The target is a CZB domain-containing protein from Ferrimonas balearica.

Target sequence: MHGAIERNAELGFIETVKMDHLSWKATVYRAAVSGKAEGDMGDHTTCRLGQWYYCGDGRKYHIGKAEFAALEAPHKAVHEFGVAALEAVAEGKPAGSLLLAMEEASDALMQGLDRLVQS

Starting nanobody, numbered sequentially along the chain: QVQLAESGGGLVQPGGSLRLSCSASGGDFYMAASGWYRQAPGKQRELVASILGYLGRNTNYADSVKGRFTISRDNVEKRVYLEMNNLKPEDTAVYYCNAEYRGDEYWGQGTQVTVSS

Predicted starting complex, target first:
């Protein structure tokens, strides 16, 4: 188990990346409402959570745990559905199903992060 | 290229059950929406059931199958299912799976379901 200082730092990081993804989704919704293209939104490997997961302390301390492994799919899905929604808006196509899927993937990711910190 | 393949069709007696399965291959992306349609000879293709979202919490059914059929989906394994119970002769049709990937719609080739004594 991590010491108290390390656990508190990890809890703070997890809250930070939850906020990162809320902000990321807000950008998706602003672009969808405005109809204006956003710049490079990145993917699930380029955000702070992705860096922590593939290259950082997440991988170092949690690789092999089922709760850690379970984060990848919903995290990838948030980014993929959000980007697809922006692409649909830019092409004048309906984006509602994509935004619904993004929100459900986001909920699954948030719950997965909570499960990891409780494990 | 994304491809959908149905399985689980066949001949069954009235009152029987079948479970249809649809698998997706050739794509990296999760399905935003999936569904089952059917087409009987001489009729238009009609929606049977749909499932929306990443988790599949939003489902819809044709009135003719409500309470008898259940749609489900495993978005990680890219599979869509239709559990069909209390089958009737009027359920006889070719059943088609469809799915939305990255804003585009894809269809399977269909599987025959025949409900006959």
């Amino acid at each position: 188990m991590h010491g108290a200082i390390e656990r508190n730092a990890e809890l703070g990081f997890i809250e930070t990346v939850k906020m990162d993804h809320l902000s990321w989704k807000a950008t998706v919704y602003r672009a969808a409402v405005s109809g204006k293209a956003e710049g490079d939104m990145g993917d699930h490997t380029t955000c702070r959570l992705g860096q922590w997961y593939y290259c950082g302390d997440g991988r170092k301390y949690h690789i092999g745990k089922a709760e850690f492994a379970a984060l990848e799919a919903p995290h990838k899905a948030v980014h993929e559905f959000g980007v697809a929604a922006l692409e649909a808006v830019a092409e004048g196509k309906p984006a509602g199903s994509l935004l619904l899927a993004m929100e459900e993937a986001s909920d699954a990711l948030m719950q997965g992060l909570d499960r990891l910190v409780q494990s | 290229q994304v491809q959908l393949a149905e399985s689980g069709g066949g001949l069954v007696q009235p009152g029987g059950s079948l479970r249809l399965s649809c698998s997706a291959s050739g794509g990296d992306f999760y399905m935003a929406a999936s569904g089952w349609y059917r087409q009987a000879p001489g009729k238009q293709r009609e929606l049977v059931a749909s499932i929306l979202g990443y988790l599949g919490r939003n489902t819809n059914y044709a009135d003719s199958v409500k309470g008898r059929f259940t749609i489900s989906r495993d978005n990680v394994e890219k599979r869509v299912y239709l559990e069909m119970n209390n089958l009737k002769p009027e359920d006889t049709a070719v059943y088609y799976c469809n799915a939305e990937y990255r804003g585009d719609e894809y269809w399977g080739q269909g599987t025959q379901v025949t409900v006959s004594s």

Every structure and binding outcome here is a computational prediction, not a measurement.

## F29W and A32P

Is this mutant predicted to bind less well than the baseline, the best design so far?

Prediction: Yes, less well, so the starting design stays. In the binder's CDR1, Trp29 adds contacts with target Phe81 and Leu98 to the one Phe29 makes with Glu80. However, Pro32 loses target Ser97, and binder Tyr30 loses Ala73. Proline may constrain the loop, but neither replacement is tested alone.

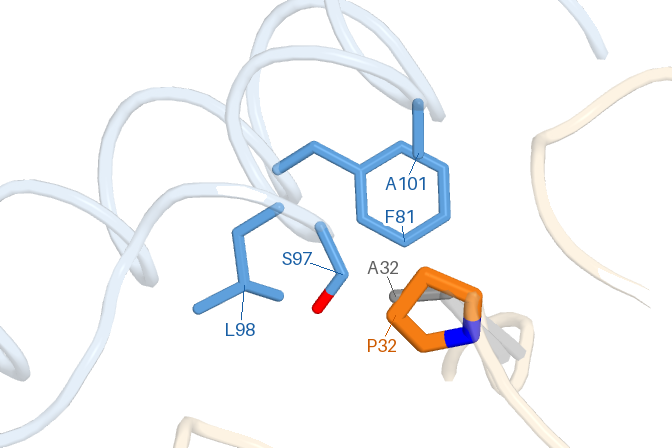
A32P near target Phe81, Ser97 and Leu98, with the old side chain gray, the new one orange and target residues blue. Only one of the repeated predictions is pictured each time, with dashes for its possible hydrogen bonds; the text follows the consensus of the predictions, so the two can differ.

## Y54R and R102Q

Pick the word for this mutant's predicted binding: stronger or weaker?

Prediction: Much weaker, with no reliable placement on the target. In CDR2, Tyr54 covers a largely nonpolar helical patch including target Pro74, Ala77 and Phe81. In CDR3, Arg102 forms a salt bridge with target Glu87. Losing either the ring or the bridge could be responsible.

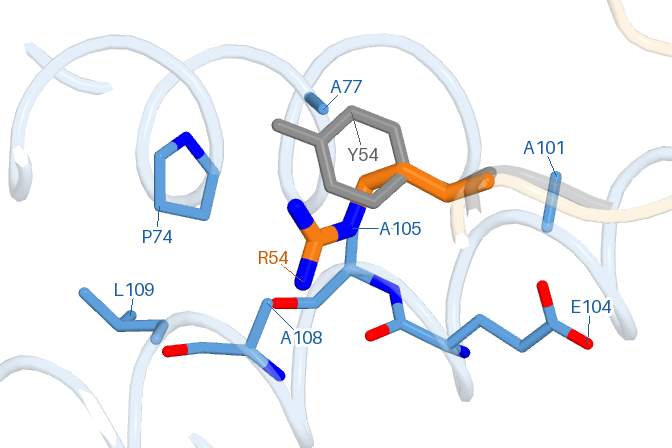
Y54R overlaid on the baseline pose, near target Pro74, Ala77 and Glu104.

## F29L and R102N

Where does this mutant stand against the baseline in predicted binding?

Prediction: Far behind, with no dependable bound structure. Binder Phe29 rests against target Glu80, while Arg102 touches Ala84 and pairs with Glu87. Short, neutral asparagine cannot supply that salt bridge, though Leu29 may share the blame.

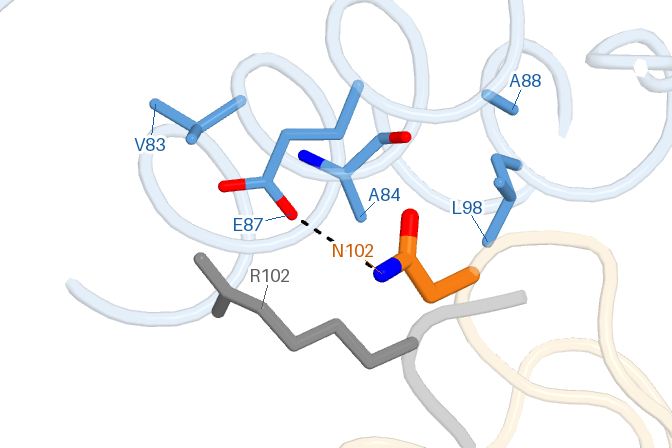
R102N near target Ala84 and Glu87.

## Y30L

What does Y30L do to predicted affinity?

Prediction: It leaves it about the same, and the baseline stays. Leucine keeps the tyrosine's contacts with target Ala77 and Phe81 but gives up Ala73 and Lys76, and binder Phe29 loses Glu80. The retained nonpolar contacts may be the ones that matter most.

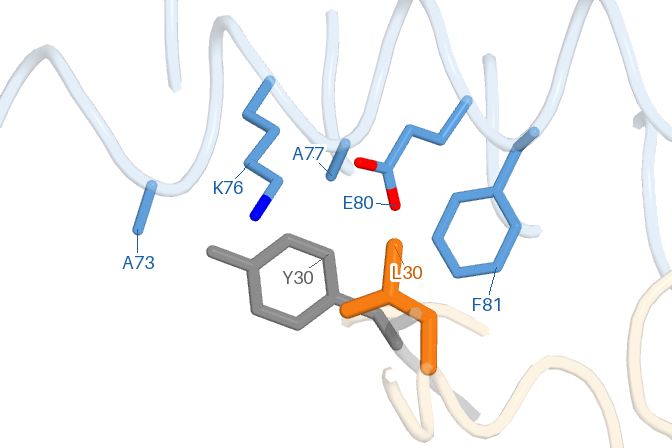
Y30L near target Ala73, Lys76, Ala77 and Phe81.

## L55T

Suppose L55T is introduced. Is binding predicted to drop?

Prediction: Yes, it drops. This CDR2 threonine keeps leucine's packing and backbone hydrogen bond with target Glu104 and adds a second bond there. Meanwhile, binder Phe29 loses Glu80 and Tyr30 loses Ala73. The extra bond apparently does not make up for a smaller, more polar side chain.

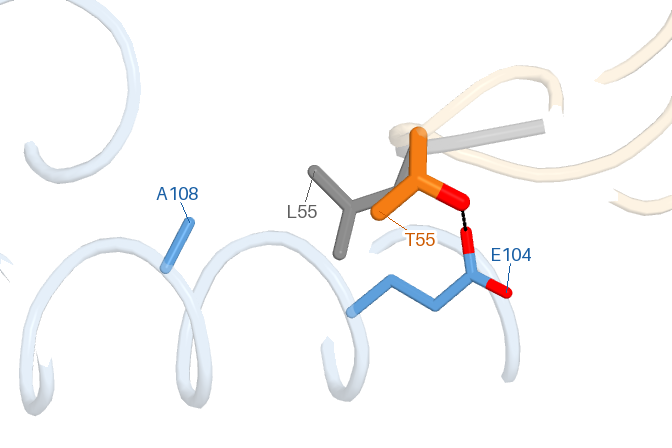
L55T near target Glu104 and Ala108.

## F29A and G103A

Is this mutant expected to bind less well than the baseline?

Prediction: No, it binds better and becomes the baseline. Binder Ala29 only grazes target Glu80. In CDR3, where glycine merely brushes target Leu98, Ala103 sits against Glu87 and Ala88. Binder Glu100 gains Leu98, while Ala32 loses Ser97. The added methyl may seat CDR3 more snugly, but the two replacements cannot be credited separately.

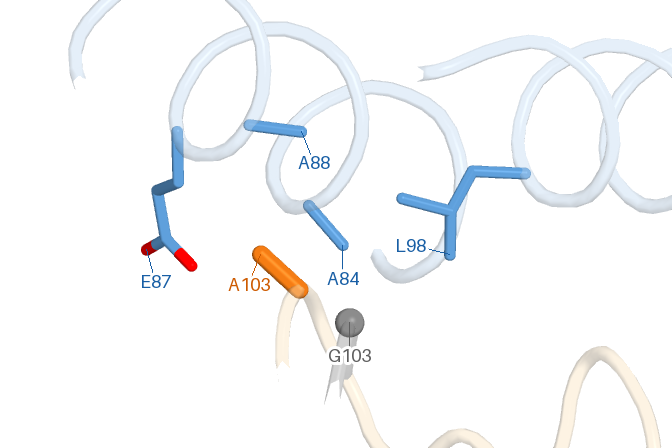
G103A near target Glu87, Ala88 and Leu98.

## Y30W and R102K

Is this mutant's modelled binding stronger or weaker?

Prediction: Weaker. Binder Trp30 keeps only target Phe81, losing Lys76, Ala77 and a backbone hydrogen bond to Glu80. Lys102 touches Ala84 but misses the Glu87 salt bridge despite its positive charge. Binder Ala32 regains Ser97, but Glu100 loses Leu98 and Ala103 loses Glu87. Either replacement could account for the decline.

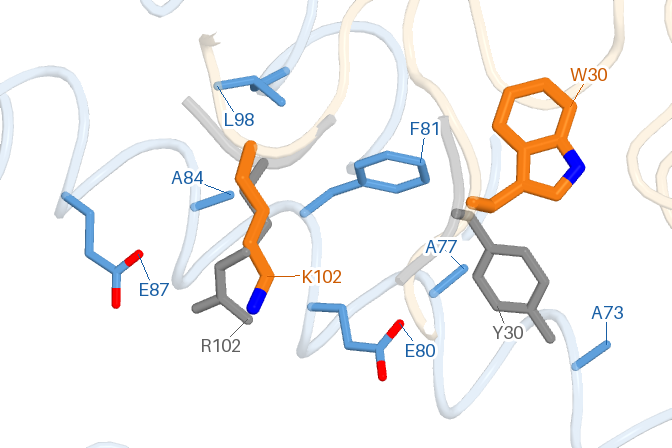
Y30W and R102K near target Ala77, Phe81, Ala84 and Glu87.

## Y54F

Where does Y54F stand in predicted binding?

Prediction: About level with the baseline, which stays. Phenylalanine still covers target Pro74, Ala77, Phe81 and Ala105 and keeps the backbone hydrogen bond to Glu104. It trades packing against Ala101 and Glu104 for Ala73. The ring seems to matter more than tyrosine's hydroxyl.

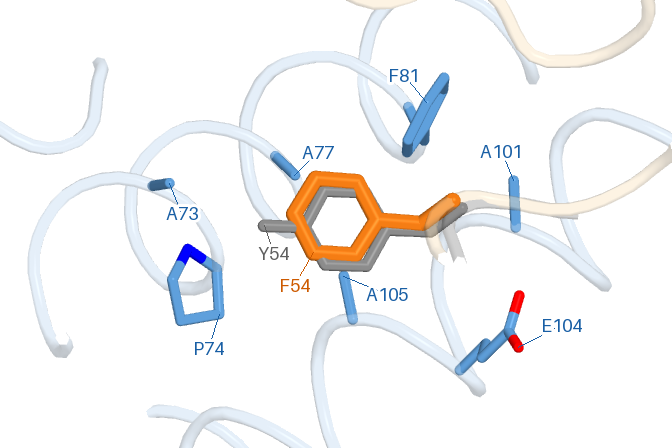
Y54F near target Pro74, Ala77, Phe81 and Ala105.

## L55Y

What does L55Y do to computed affinity?

Prediction: It raises it, and Tyr55 is carried forward. Tyrosine keeps leucine's contacts with target Glu104, lies against Ala108, and hydrogen-bonds to Asp107 and the Ala108 backbone. Binder Tyr54 also gains Ala108. A long ring with a polar tip seems well suited to this partly acidic stretch of helix.

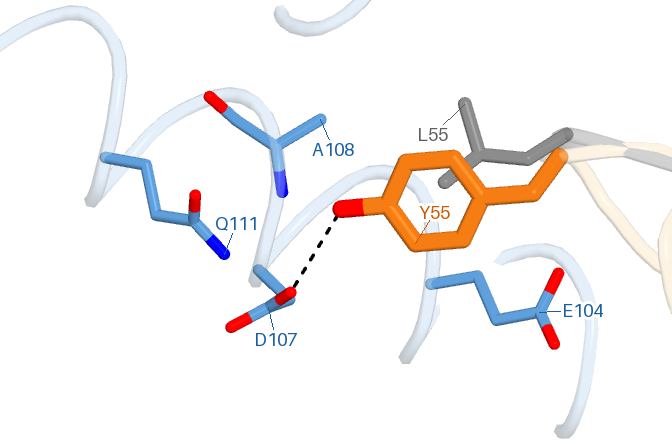
L55Y near target Glu104, Asp107 and Ala108.

## A32M

With A32M in place, is binding predicted to drop?

Prediction: Yes, steeply, and no convincing complex emerges. Binder Ala32 already fits against target Phe81 and Leu98. Methionine suits their nonpolar character but is probably too long for the space.

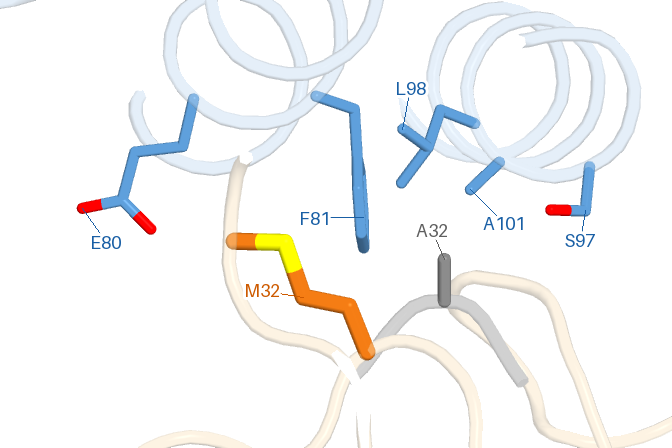
A32M near target Phe81 and Leu98.

## Y54E

Is Y54E predicted to bind less well than the baseline?

Prediction: Yes, far less well, with its position on the target unresolved. Glutamate replaces the ring covering target Pro74, Phe81 and several alanines. A negative charge is probably costly on this nonpolar patch, especially beside target Glu104.

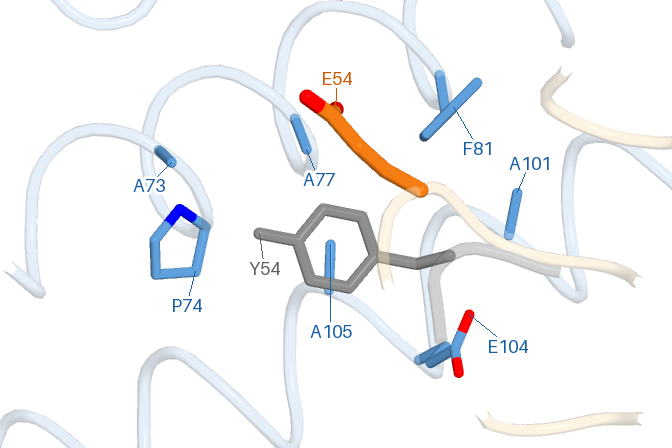
Y54E near target Pro74, Phe81 and Glu104.

## A29S

Choose the word for the predicted binding of A29S: stronger or weaker?

Prediction: Neither; it is about equal, and Ala29 stays. Both side chains only skim target Glu80, so the added hydroxyl appears to have little to engage.

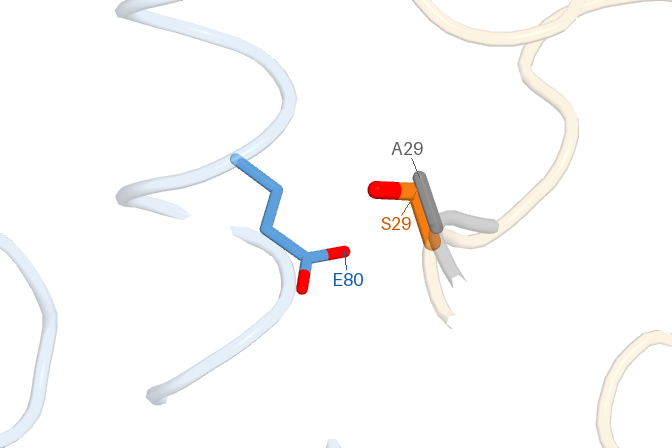
A29S near target Glu80.

## Y55K

How does Y55K compare with the baseline in modelled binding?

Prediction: It falls behind. Lysine keeps only the backbone hydrogen bond to target Glu104. The packing and the bonds to Asp107 and Ala108 disappear, and binder Tyr54 loses Ala108. No salt bridge forms despite the nearby acids, suggesting that opposite charge alone cannot replace a well-placed ring.

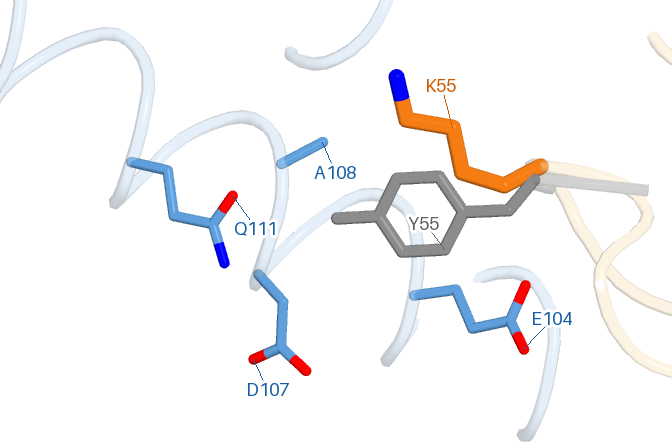
Y55K near target Glu104, Asp107 and Ala108.

## Y55H and D104M

What do these replacements do to predicted affinity?

Prediction: They reduce it sharply, leaving no trustworthy pose. Histidine may be too short to reproduce Tyr55's bonds to target Asp107 and Ala108. Replacing binder Asp104 in CDR3 removes a like charge near target Glu91, but also the salt bridge with Lys93. Their separate effects are unknown.

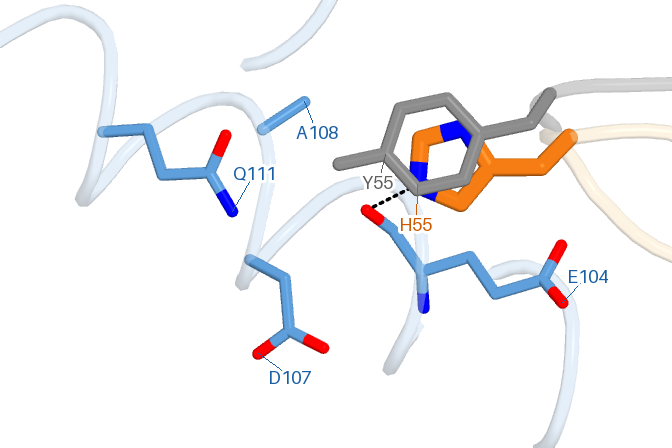
Y55H near target Glu104, Asp107 and Ala108.

## Y30R and G53F

Assume both replacements are made. Is binding predicted to drop?

Prediction: Yes, greatly, and the mutant cannot be placed with confidence. Arginine brings positive charge to where binder Tyr30 meets target Lys76, Ala77 and Phe81. In CDR2, Gly53 lightly touches target Leu100, Ala101 and Glu104, perhaps leaving no room for a ring. Either change could disrupt the fit.

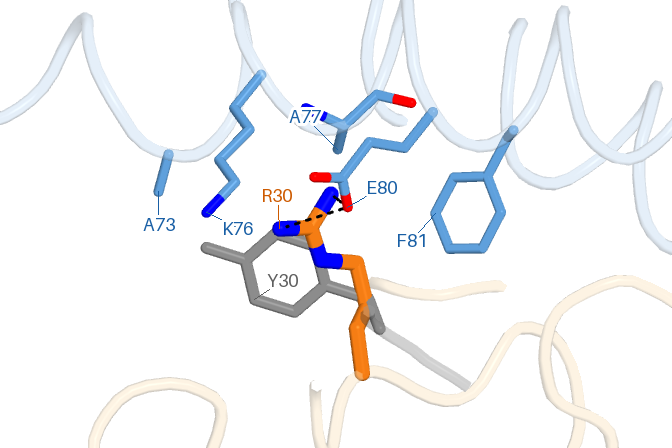
Y30R near target Lys76, Ala77 and Phe81.

## Y54W

Is Y54W expected to bind less well than the baseline?

Prediction: No, it binds better and is kept. Tryptophan retains target Pro74, Ala77, Phe81, Glu104 and Ala105, along with the backbone hydrogen bond, and gains Ala73 while losing Ala101 and Ala108. Binder Asp28 gains a backbone hydrogen bond to target Lys76. The broader ring may cover the patch better, though the contacts alone do not settle why.

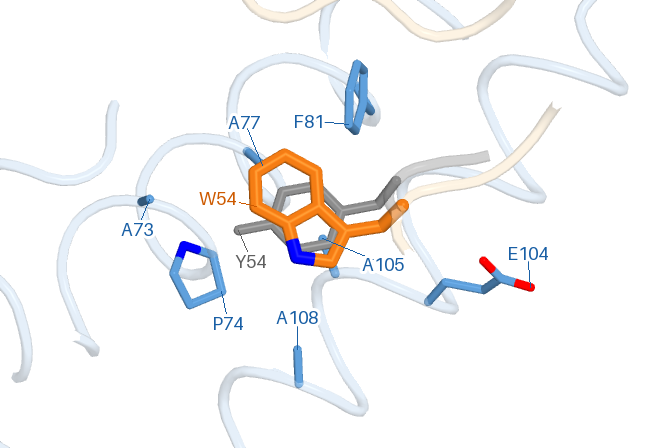
Y54W near target Ala73, Pro74, Ala77 and Phe81.

## What the predictions favor

The best design carries F29A, Y54W, L55Y and G103A. It is predicted to bind far better than the start, with a confidently modelled interface.

Final sequence: QVQLAESGGGLVQPGGSLRLSCSASGGDAYMAASGWYRQAPGKQRELVASILGWYGRNTNYADSVKGRFTISRDNVEKRVYLEMNNLKPEDTAVYYCNAEYRADEYWGQGTQVTVSS

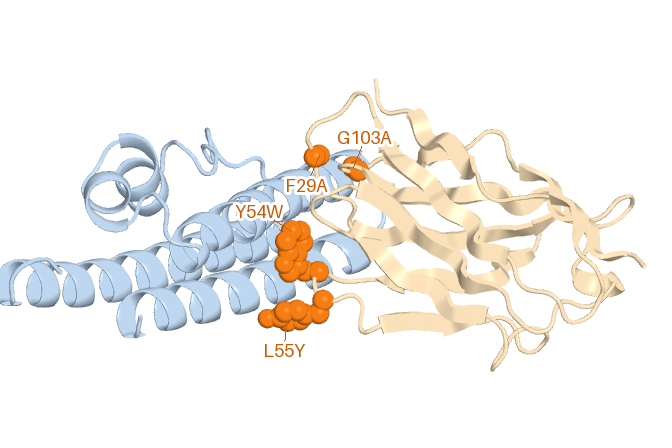
The final complex, with the target pale blue, the binder pale orange and side chains that differ from the start as orange spheres.

The predictions favor an aromatic ring at binder position 54, over the nonpolar patch around target Pro74, Ala77, Phe81 and Ala105. Tryptophan does best, while tyrosine and phenylalanine are comparable. At 55 they favor tyrosine, which both packs and hydrogen-bonds along target Glu104, Asp107 and Ala108.

In CDR1, tyrosine or leucine serves at 30, against target Ala77 and Phe81, and alanine suits the space at 32 beside Phe81 and Leu98. Alanine or serine suffices at 29. In CDR3, the favored design holds Glu100 against target Ser97 and Leu98, sets Ala103 against Glu87 and Ala88, and keeps salt bridges from Arg102 to Glu87 and Asp104 to Lys93. These CDR3 preferences are less certain, since none is tested alone.

The predictions argue against glutamate at 54, threonine or lysine at 55, and a side chain as long as methionine at 32. Arginine at 54, bulk at 53 and loss of either salt bridge are also suspect, though each appears only alongside another replacement.